# Nanobody substitutions against a YdhG-like protein

The target is a YdhG-like domain-containing protein from Campylobacterota: MQFDKDMNSNQAELFLEVRDFIILQIEKQGLHVKEKFSENITSYFSEEYQSGFCYLITKDDYVHIGWFRGAKFYDKIDLLFGKGKTIRGQKVTILDEIQKEAISFYIKQTEILLIENDKIQKTKQLLKGK

Starting nanobody, numbered sequentially: QVQLVESGGGLVQAGGSLRLSCAASGFTFSSTILWWYRQAPGKEREWVAAIDLRGSRIWYADSVKGRFTISRDNAKNTVYLQMNSLKPEDTAVYYCNVRLRPNPTNLEDYWGQGTQVTVSA

Folding the sequences together gives this model.
Amino acid sequence: MQFDKDMNSNQAELFLEVRDFIILQIEKQGLHVKEKFSENITSYFSEEYQSGFCYLITKDDYVHIGWFRGAKFYDKIDLLFGKGKTIRGQKVTILDEIQKEAISFYIKQTEILLIENDKIQKTKQLLKGK
Amino acid sequence: QVQLVESGGGLVQAGGSLRLSCAASGFTFSSTILWWYRQAPGKEREWVAAIDLRGSRIWYADSVKGRFTISRDNAKNTVYLQMNSLKPEDTAVYYCNVRLRPNPTNLEDYWGQGTQVTVSA
């Protein structure tokens, strides 16, 4: 599992700091977080929406946060990178106040997108039932 | 001068148990995460377990889950590793580790000298 590799890395303590902050911010939205372990990443999901916020992975000298819906964020803090269709990265070398503000903001952006998607799915089901 | 001293290693038959201790000094023990690593001959060092500063969060490598238990006694500045149902694959030198951040940008690793665990078939 990638988690064992992350805990074996030089960034293991920073990884746990970022992990704990993400879990805390998701829980502050009134959601229950599920941590999913895989061979390549460790991911953080809402039980309520059955949908993911982000994944974590350690690199040589930073912790990488992959935001699953990052391409749709209003990134006023301008910390995201990447050119993929959906996912954006955030590089964390230290969990300072700027990084904490960014993570909190991106979690709120994700929740907004999850709420909008939930409304769309409910509307589609109502229309199909008629 | 940070010091970590592991003890409690030895020779044990498969299925047996050992309890490792790591006595710590030279830093504020109660405000740090404590880590156990191991290194078998010819292999890279691998992570085994970690415990947070209050003992409320505990993590184990997949290979030891259900068999090993990490604990800490902040009054004695000591971290423990209870190893049950030992397998020959657990044969290694076991190290405790602490990571200290003297400023926000520096993380310094400190290691003990290790204690040998040998599990015979």
């Amino acid at each position: 599992m990638q988690f064992d590799k992350d805990m074996n890395s030089n960034q293991a303590e920073l990884f746990l700091e970022v992990r704990d902050f993400i879990i805390l911010q998701i829980e502050k939205q009134g959601l229950h977080v599920k941590e999913k372990f895989s061979e390549n990443i460790t991911s953080y999901f809402s039980e309520e929406y059955q949908s993911g916020f982000c994944y974590l992975i350690t690199k040589d000298d930073y912790v990488h946060i992959g935001w699953f819906r990052g391409a749709k964020f209003y990134d006023k803090i301008d910390l995201l990178f990447g050119k993929g269709k959906t996912i954006r990265g955030q590089k964390v070398t230290i969990l300072d106040e700027i990084q904490k503000e960014a993570i909190s903001f991106y979690i709120k952006q994700t929740e907004i997108l999850l709420i909008e998607n939930d409304k769309i799915q409910k509307t589609k089901q109502l229309l199909k039932g008629k | 001068q940070v010091q970590l001293v592991e003890s409690g290693g030895g020779l044990v038959q498969a299925g047996g148990s050992l309890r490792l201790s790591c006595a710590a000094s030279g830093f504020t023990f109660s405000s740090t995460i404590l880590w156990w690593y191991r290194q078998a001959p010819g292999k890279e060092r691998e992570w085994v377990a970690a415990i947070d500063l209050r003992g409320s969060r505990i993590w184990y490598a997949d290979s030891v889950k259900g068999r090993f238990t990490i604990s800490r006694d902040n009054a004695k500045n000591t971290v423990y590793l209870q190893m049950n149902s030992l397998k020959p694959e657990d044969t290694a030198v076991y190290y405790c580790n602490v990571r200290l951040r003297p400023n926000p940008t520096n993380l310094e690793d400190y290691w003990g000298q290790g204690t040998q665990v040998t599990v015979s078939a």

All structures and binding outcomes here are computer predictions, not measurements.

## Arg57Ala, Arg99Met and Leu107Lys

The nanobody's Arg57 forms a salt bridge with target Asp20, close to the like-charged Arg19. Its Arg99 grazes target Met7, Ser9, Ala12 and Glu13, and Leu107 packs against that glutamate. What follows from replacing all three?

The modelled interaction gets much weaker, with no reliable pose. Removing two positive charges near acidic residues may be responsible. The starting sequence remains the working design.

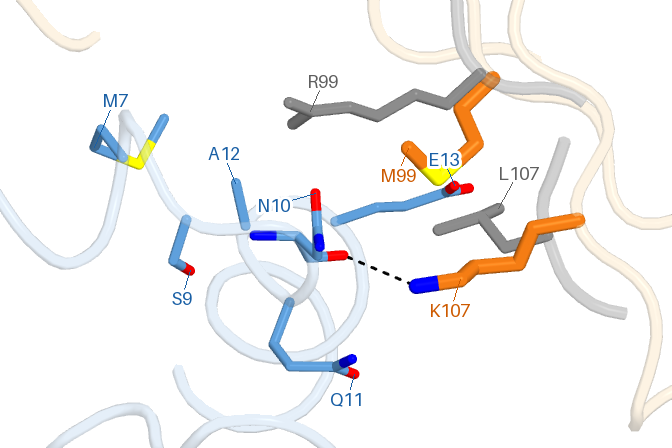
Arg99Met and Leu107Lys near target Met7 and Ser9 through Glu13, with old side chains gray, new ones orange and target residues blue. Dashes in these pictures mark polar contacts in a single prediction; some don't hold up in repeat predictions, and the text doesn't count them.

## Ala50Val, Arg57Leu and Arg99Ile

Ala50, in CDR2, only brushes target Met7. Does valine suit it, with both arginines turned hydrophobic?

Affinity is expected to fall sharply, and the variant has no convincing placement. Neither leucine nor isoleucine can pair with a carboxylate, though crowding by valine could also contribute.

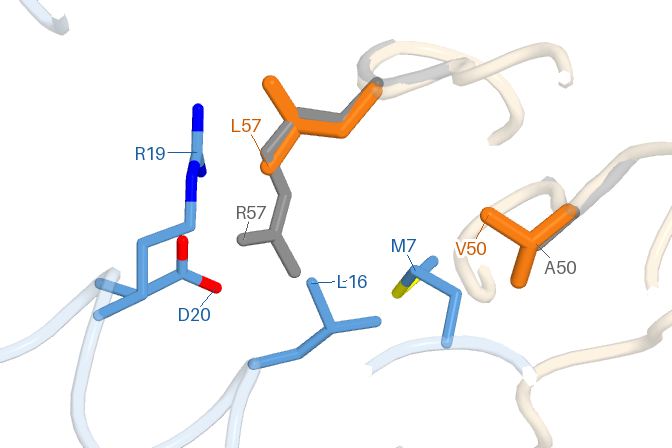
Arg57Leu and Ala50Val overlaid on the working design's pose, near target Met7, Leu16, Arg19 and Asp20.

## Ile33Asn, Trp59Met and Asp109Thr

Ile33, in CDR1, lightly touches target Glu13 and Leu16. Trp59, in CDR2, rests on target Phe3, Met7 and Leu16, while Asp109 has no lasting contact. How does this trio fare?

It is predicted to impair binding. Asn33 hydrogen-bonds to target Glu13 and the unchanged Thr105 packs against target Ile94, but Met59 loses target Met7. A slim chain probably covers this hydrophobic patch less well than tryptophan's broad rings.

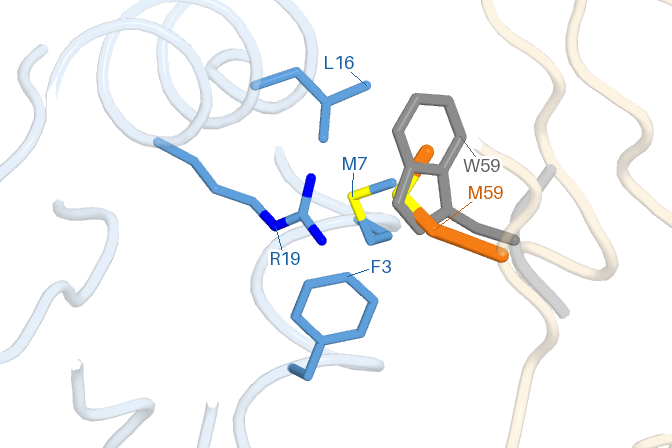
Trp59Met beside target Phe3, Met7, Leu16 and Arg19.

## Trp59Tyr, Arg99Tyr, Pro104Ile and Thr105Trp

Pro104 and Thr105, in CDR3, both skim target Ile94. What happens if they grow while tyrosines replace Trp59 and Arg99?

The modelled interaction weakens greatly, leaving no dependable pose to inspect. Lost charge at 99, a smaller ring at 59 and a reshaped loop are all possible causes.

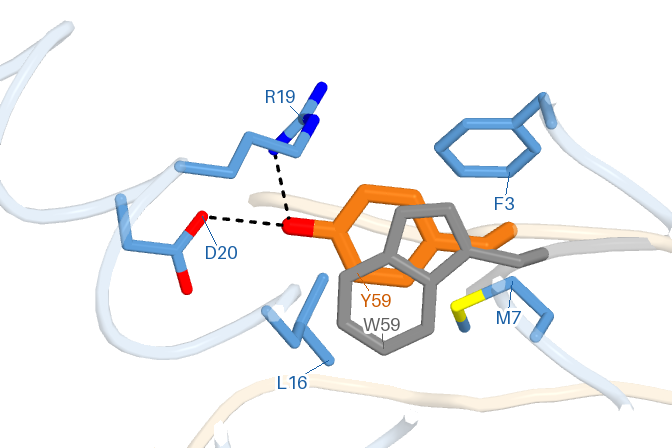
Trp59Tyr with target Phe3, Met7, Leu16, Arg19 and Asp20.

## Ile33Phe, Trp35Asp, Trp59Phe and Arg99Leu

Trp35 lies against target Met7, Ala12 and Leu16. What is the effect of aspartate here, phenylalanines at 33 and 59, and leucine at 99?

A large loss of affinity is expected, and the pose becomes uncertain. Burying a carboxylate against nonpolar residues is usually costly, but four simultaneous substitutions prevent assigning blame.

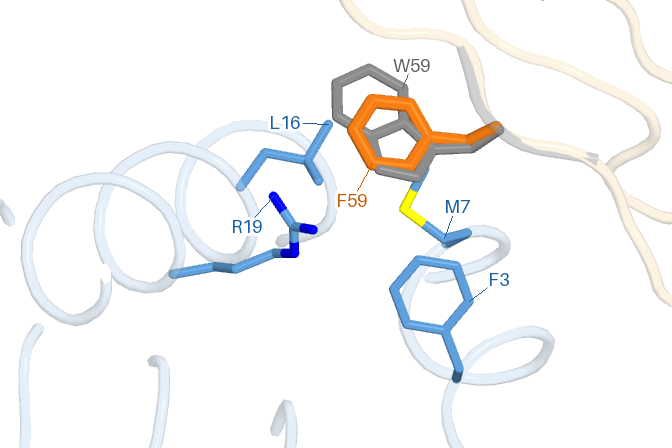
Trp59Phe superimposed on the working design's pose, near target Phe3, Met7, Leu16 and Arg19.

## Arg57Trp

Arg57 sits by target Arg19 and pairs with Asp20. How does tryptophan do as the only substitution?

It is predicted to impair binding severely, and no credible pose emerges. A bulky neutral ring probably fits this charged spot poorly, and nothing replaces the bond to the aspartate.

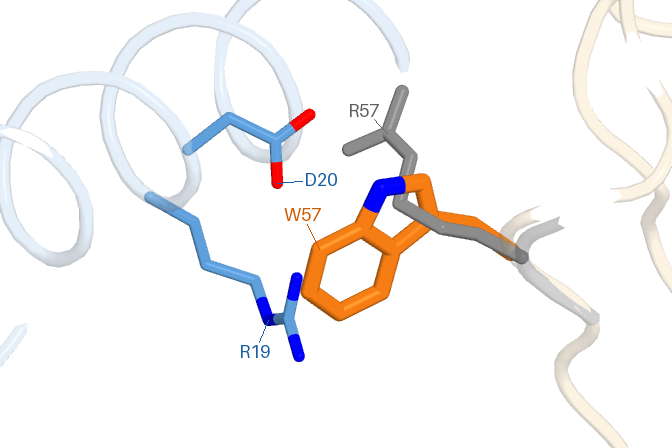
Arg57Trp laid over the working design's pose, beside target Arg19 and Asp20.

## Ile33Tyr, Pro104Arg and Leu107Val

Ile33 makes glancing contact with target Glu13 and Leu16, Pro104 skims Ile94, and Leu107 packs against Glu13. Where do these replacements lead?

The modelled interaction gets stronger, and this variant becomes the working design. Tyr33 now packs against target Glu13, Val107 brushes target Asn10, and Arg104 has no stable partner. The nanobody's Trp59 loses target Phe3, and its Asp62 leaves target Asp4, giving up a backbone hydrogen bond but also a repulsion. Tyrosine's greater reach may help, though its share is not isolated.

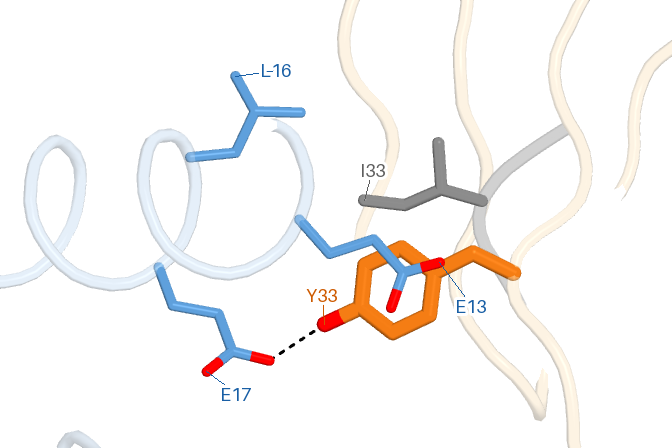
Ile33Tyr next to target Glu13, Leu16 and Glu17.

## Arg99Lys

Arg99 still only grazes target Met7, Ser9, Ala12 and Glu13. Does it matter which basic residue sits here?

Lysine is expected to enhance affinity and is carried forward. It lightly touches target Ser9, Asn10, Ala12 and Glu13. This small shift does not explain the gain, although a slimmer tip might fit better while keeping positive charge near the glutamate.

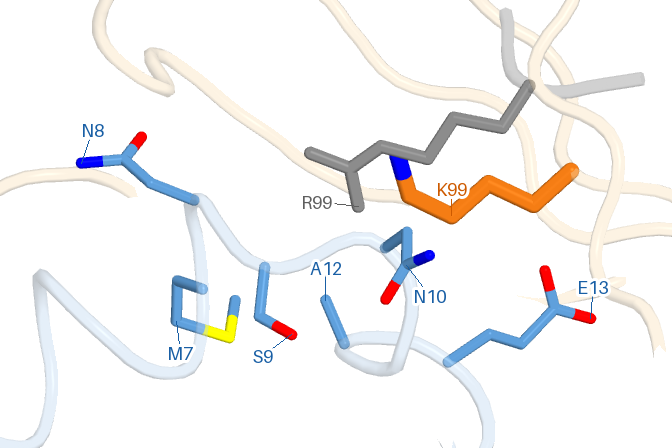
Arg99Lys among target Met7, Asn8, Ser9, Asn10, Ala12 and Glu13.

## Trp35Val, Leu53Arg, Arg57Ser and Asp109Ala

In the working design, Trp35 covers target Met7, Ala12, Glu13 and Leu16, and Arg57 pairs with Asp20. Leu53 has no regular contact, and Asp109 brushes target Asn10. What comes of changing all four?

Binding is predicted to improve, so all four enter the working design. Val35 has no persistent contact and Ser57 merely grazes target Asp20, but Arg53 forms a salt bridge with target Glu17. Tyr33 gains a hydrogen bond to target Asp20, and Trp59 trades target Met7 for Arg19.

Smaller residues at 35 and 57 may let the nanobody settle differently against the helix. The new polar bonds plausibly offset both the lost salt bridge and the approach of nanobody Asp52 to target Asp20.

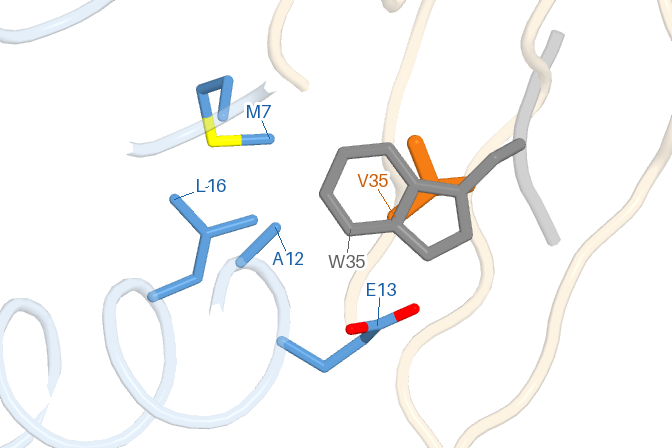
Trp35Val opposite target Met7, Ala12, Glu13 and Leu16.

## Val35Trp, Ile58Thr, Leu100Ile and Asn103Ser

Val35, Ile58 and Leu100 make no sustained contact, and Asn103 just reaches target Ile94. What does restoring tryptophan do in this company?

The modelled interaction becomes far weaker. Trp35 again covers target Met7, Ala12, Glu13 and Leu16, while the other new residues hold no contact. Framework Trp47 loses a hydrogen bond to target Asp4, and Trp59 and Asp52 withdraw from target Asp20. The large ring may displace its neighbors, though the loop substitutions could matter too.

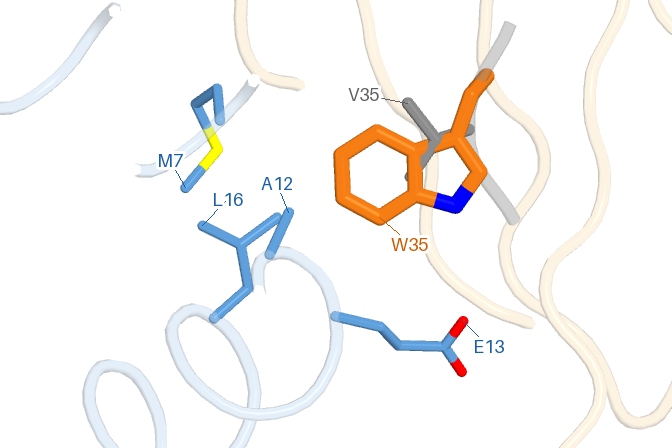
Val35Trp facing target Met7, Ala12, Glu13 and Leu16.

## Tyr33Ser, Arg53Phe and Ser57Tyr

Tyr33 lies across target Glu13, Leu16 and Glu17 and hydrogen-bonds to Asp20. Arg53 pairs with target Glu17, and Ser57 grazes Asp20. How does moving the aromatic bulk into CDR2 turn out?

It is expected to reduce affinity greatly, and no trustworthy pose remains. Serine is probably too short to reach the aspartate from 33, phenylalanine cannot form a salt bridge, and tyrosine may crowd position 57.

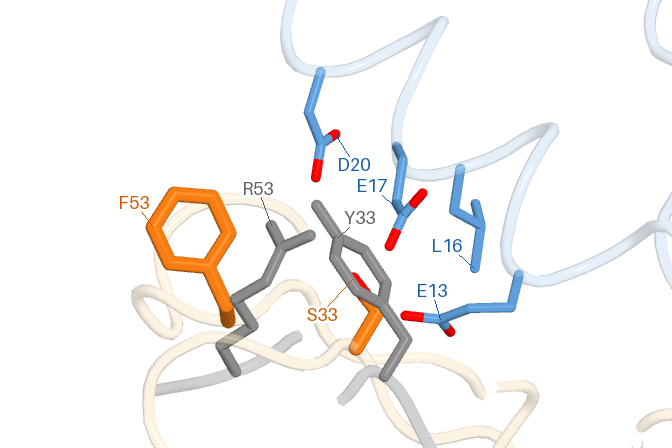
Tyr33Ser and Arg53Phe near target Glu13, Leu16, Glu17 and Asp20.

## Ser31Asp, Leu34Met, Val35Trp and Ala109Pro

Ser31, Leu34 and Val35 lack steady partners, and Ala109 brushes target Asn10. How does tryptophan at 35 fare with these companions?

The variant is predicted to impair binding. Trp35 regains its packing and even hydrogen-bonds to target Glu13, while the other three add no contacts. However, the nanobody loses the hydrogen bonds from Tyr33 to target Asp20 and from Trp47 to target Asp4, plus Lys99's packing on target Asn10. Both variants restoring tryptophan thus suggest that local gains can cost contacts elsewhere.

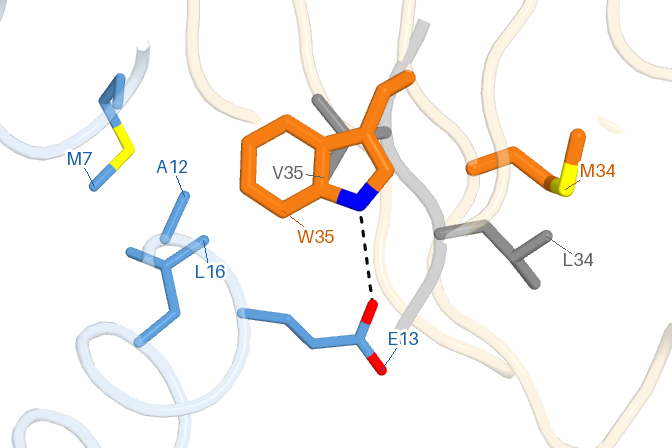
Val35Trp and Leu34Met with target Met7, Ala12, Glu13 and Leu16.

## Lys99Tyr, Arg101Ser and Arg104Leu

In the current pose, Lys99 packs against target Asn10 and Glu13. Arg101 hydrogen-bonds to target Gln11 and rests on Leu14 and Ile94. Arg104 also lies on target Ile94, with a backbone hydrogen bond to Thr93 and a salt bridge to Asp96. What if all three become neutral?

Modelled binding weakens drastically, with no well-defined pose. These long basic side chains combine nonpolar stems with charged tips, and the replacements probably cannot do both jobs.

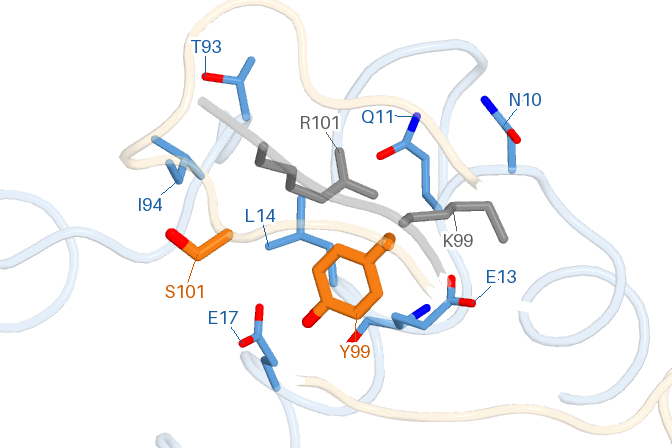
Arg101Ser and Lys99Tyr overlaid on the working design's pose, near target Asn10, Gln11, Glu13, Leu14 and Ile94.

## Asp52His, Ser57Thr and Arg101Leu

Asp52 sits near the like-charged target Asp20, which Ser57 grazes, and Arg101 spans target Gln11, Leu14 and Ile94. What is the net effect of these substitutions?

Expected affinity drops steeply. His52 removes the repulsion and Thr57 brushes target Arg19, but Leu101 retains only target Ile94. Also gone are Arg53's salt bridge, Arg104's backbone hydrogen bond and Trp59's contact with target Asp20. Losses across both loops likely outweigh any electrostatic relief.

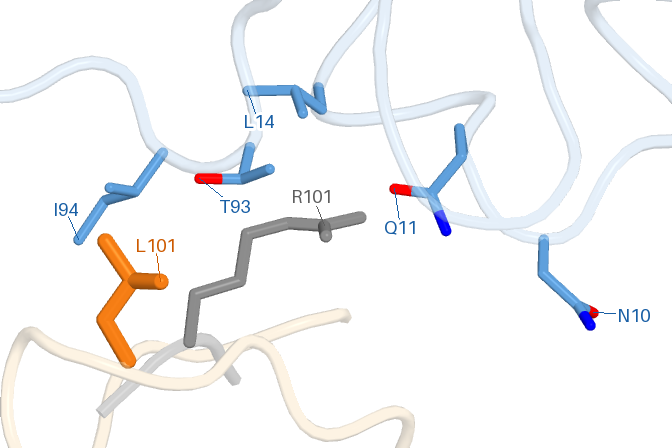
Arg101Leu beside target Asn10, Gln11, Leu14, Thr93 and Ile94.

## Arg53Ile, Ser57Thr and Trp59Gln

Arg53 pairs with target Glu17, Ser57 skims Asp20, and Trp59 covers Phe3, Leu16, Arg19 and Asp20. How does CDR2 respond to these replacements?

The modelled interaction gets weaker. Ile53 has no lasting contact, Thr57 still skims target Asp20, and Gln59 only grazes target Phe3, Leu16 and Arg19. Losing both a charge pair and a broad packing surface is the likely reason.

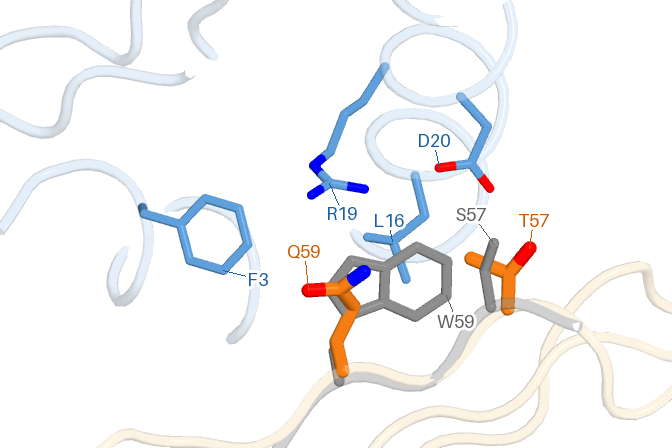
Trp59Gln and Ser57Thr near target Phe3, Leu16, Arg19 and Asp20.

## What the predictions favor

The best design carries Ile33Tyr, Trp35Val, Leu53Arg, Arg57Ser, Arg99Lys, Pro104Arg, Leu107Val and Asp109Ala. It has a confidently modelled interface and is predicted to bind far more strongly than the starting nanobody.

Its sequence: QVQLVESGGGLVQAGGSLRLSCAASGFTFSSTYLVWYRQAPGKEREWVAAIDRRGSSIWYADSVKGRFTISRDNAKNTVYLQMNSLKPEDTAVYYCNVKLRPNRTNVEAYWGQGTQVTVSA

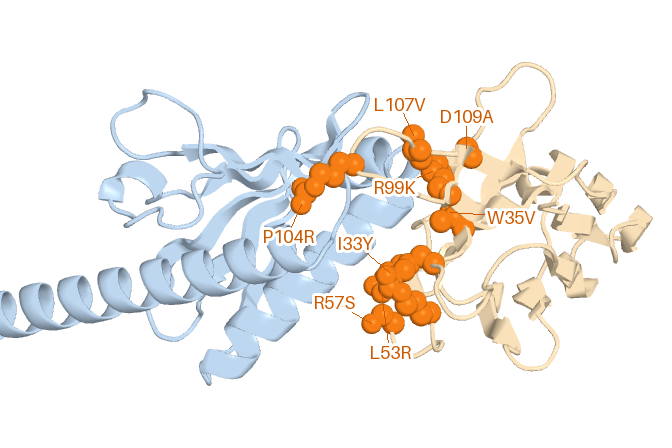
The final complex, with the target pale blue, the nanobody pale orange and side chains that differ from the start as orange spheres.

Along the target's acidic helix face, the predictions favor tyrosine at nanobody position 33 to pack and reach Asp20, arginine at 53 to pair with Glu17, and lysine at 99 beside Asn10 and Glu13. They also favor arginines at 101 and 104, which lie against target Ile94 and bond to Gln11 and Asp96 respectively.

Aromatic side chains carry the rest. Trp59 covers target Phe3, Leu16, Arg19 and Asp20, while framework Trp47 and Tyr37 engage target Phe3, Asp4, Met7 and Asn8.

In this arrangement, the predictions argue against bulky rings at 35 or 57, shrinking Trp59, and neutralizing the basic contact residues. Most of these preferences rest on combined substitutions; only lysine over arginine at 99 and the penalty for tryptophan at 57 are tested alone.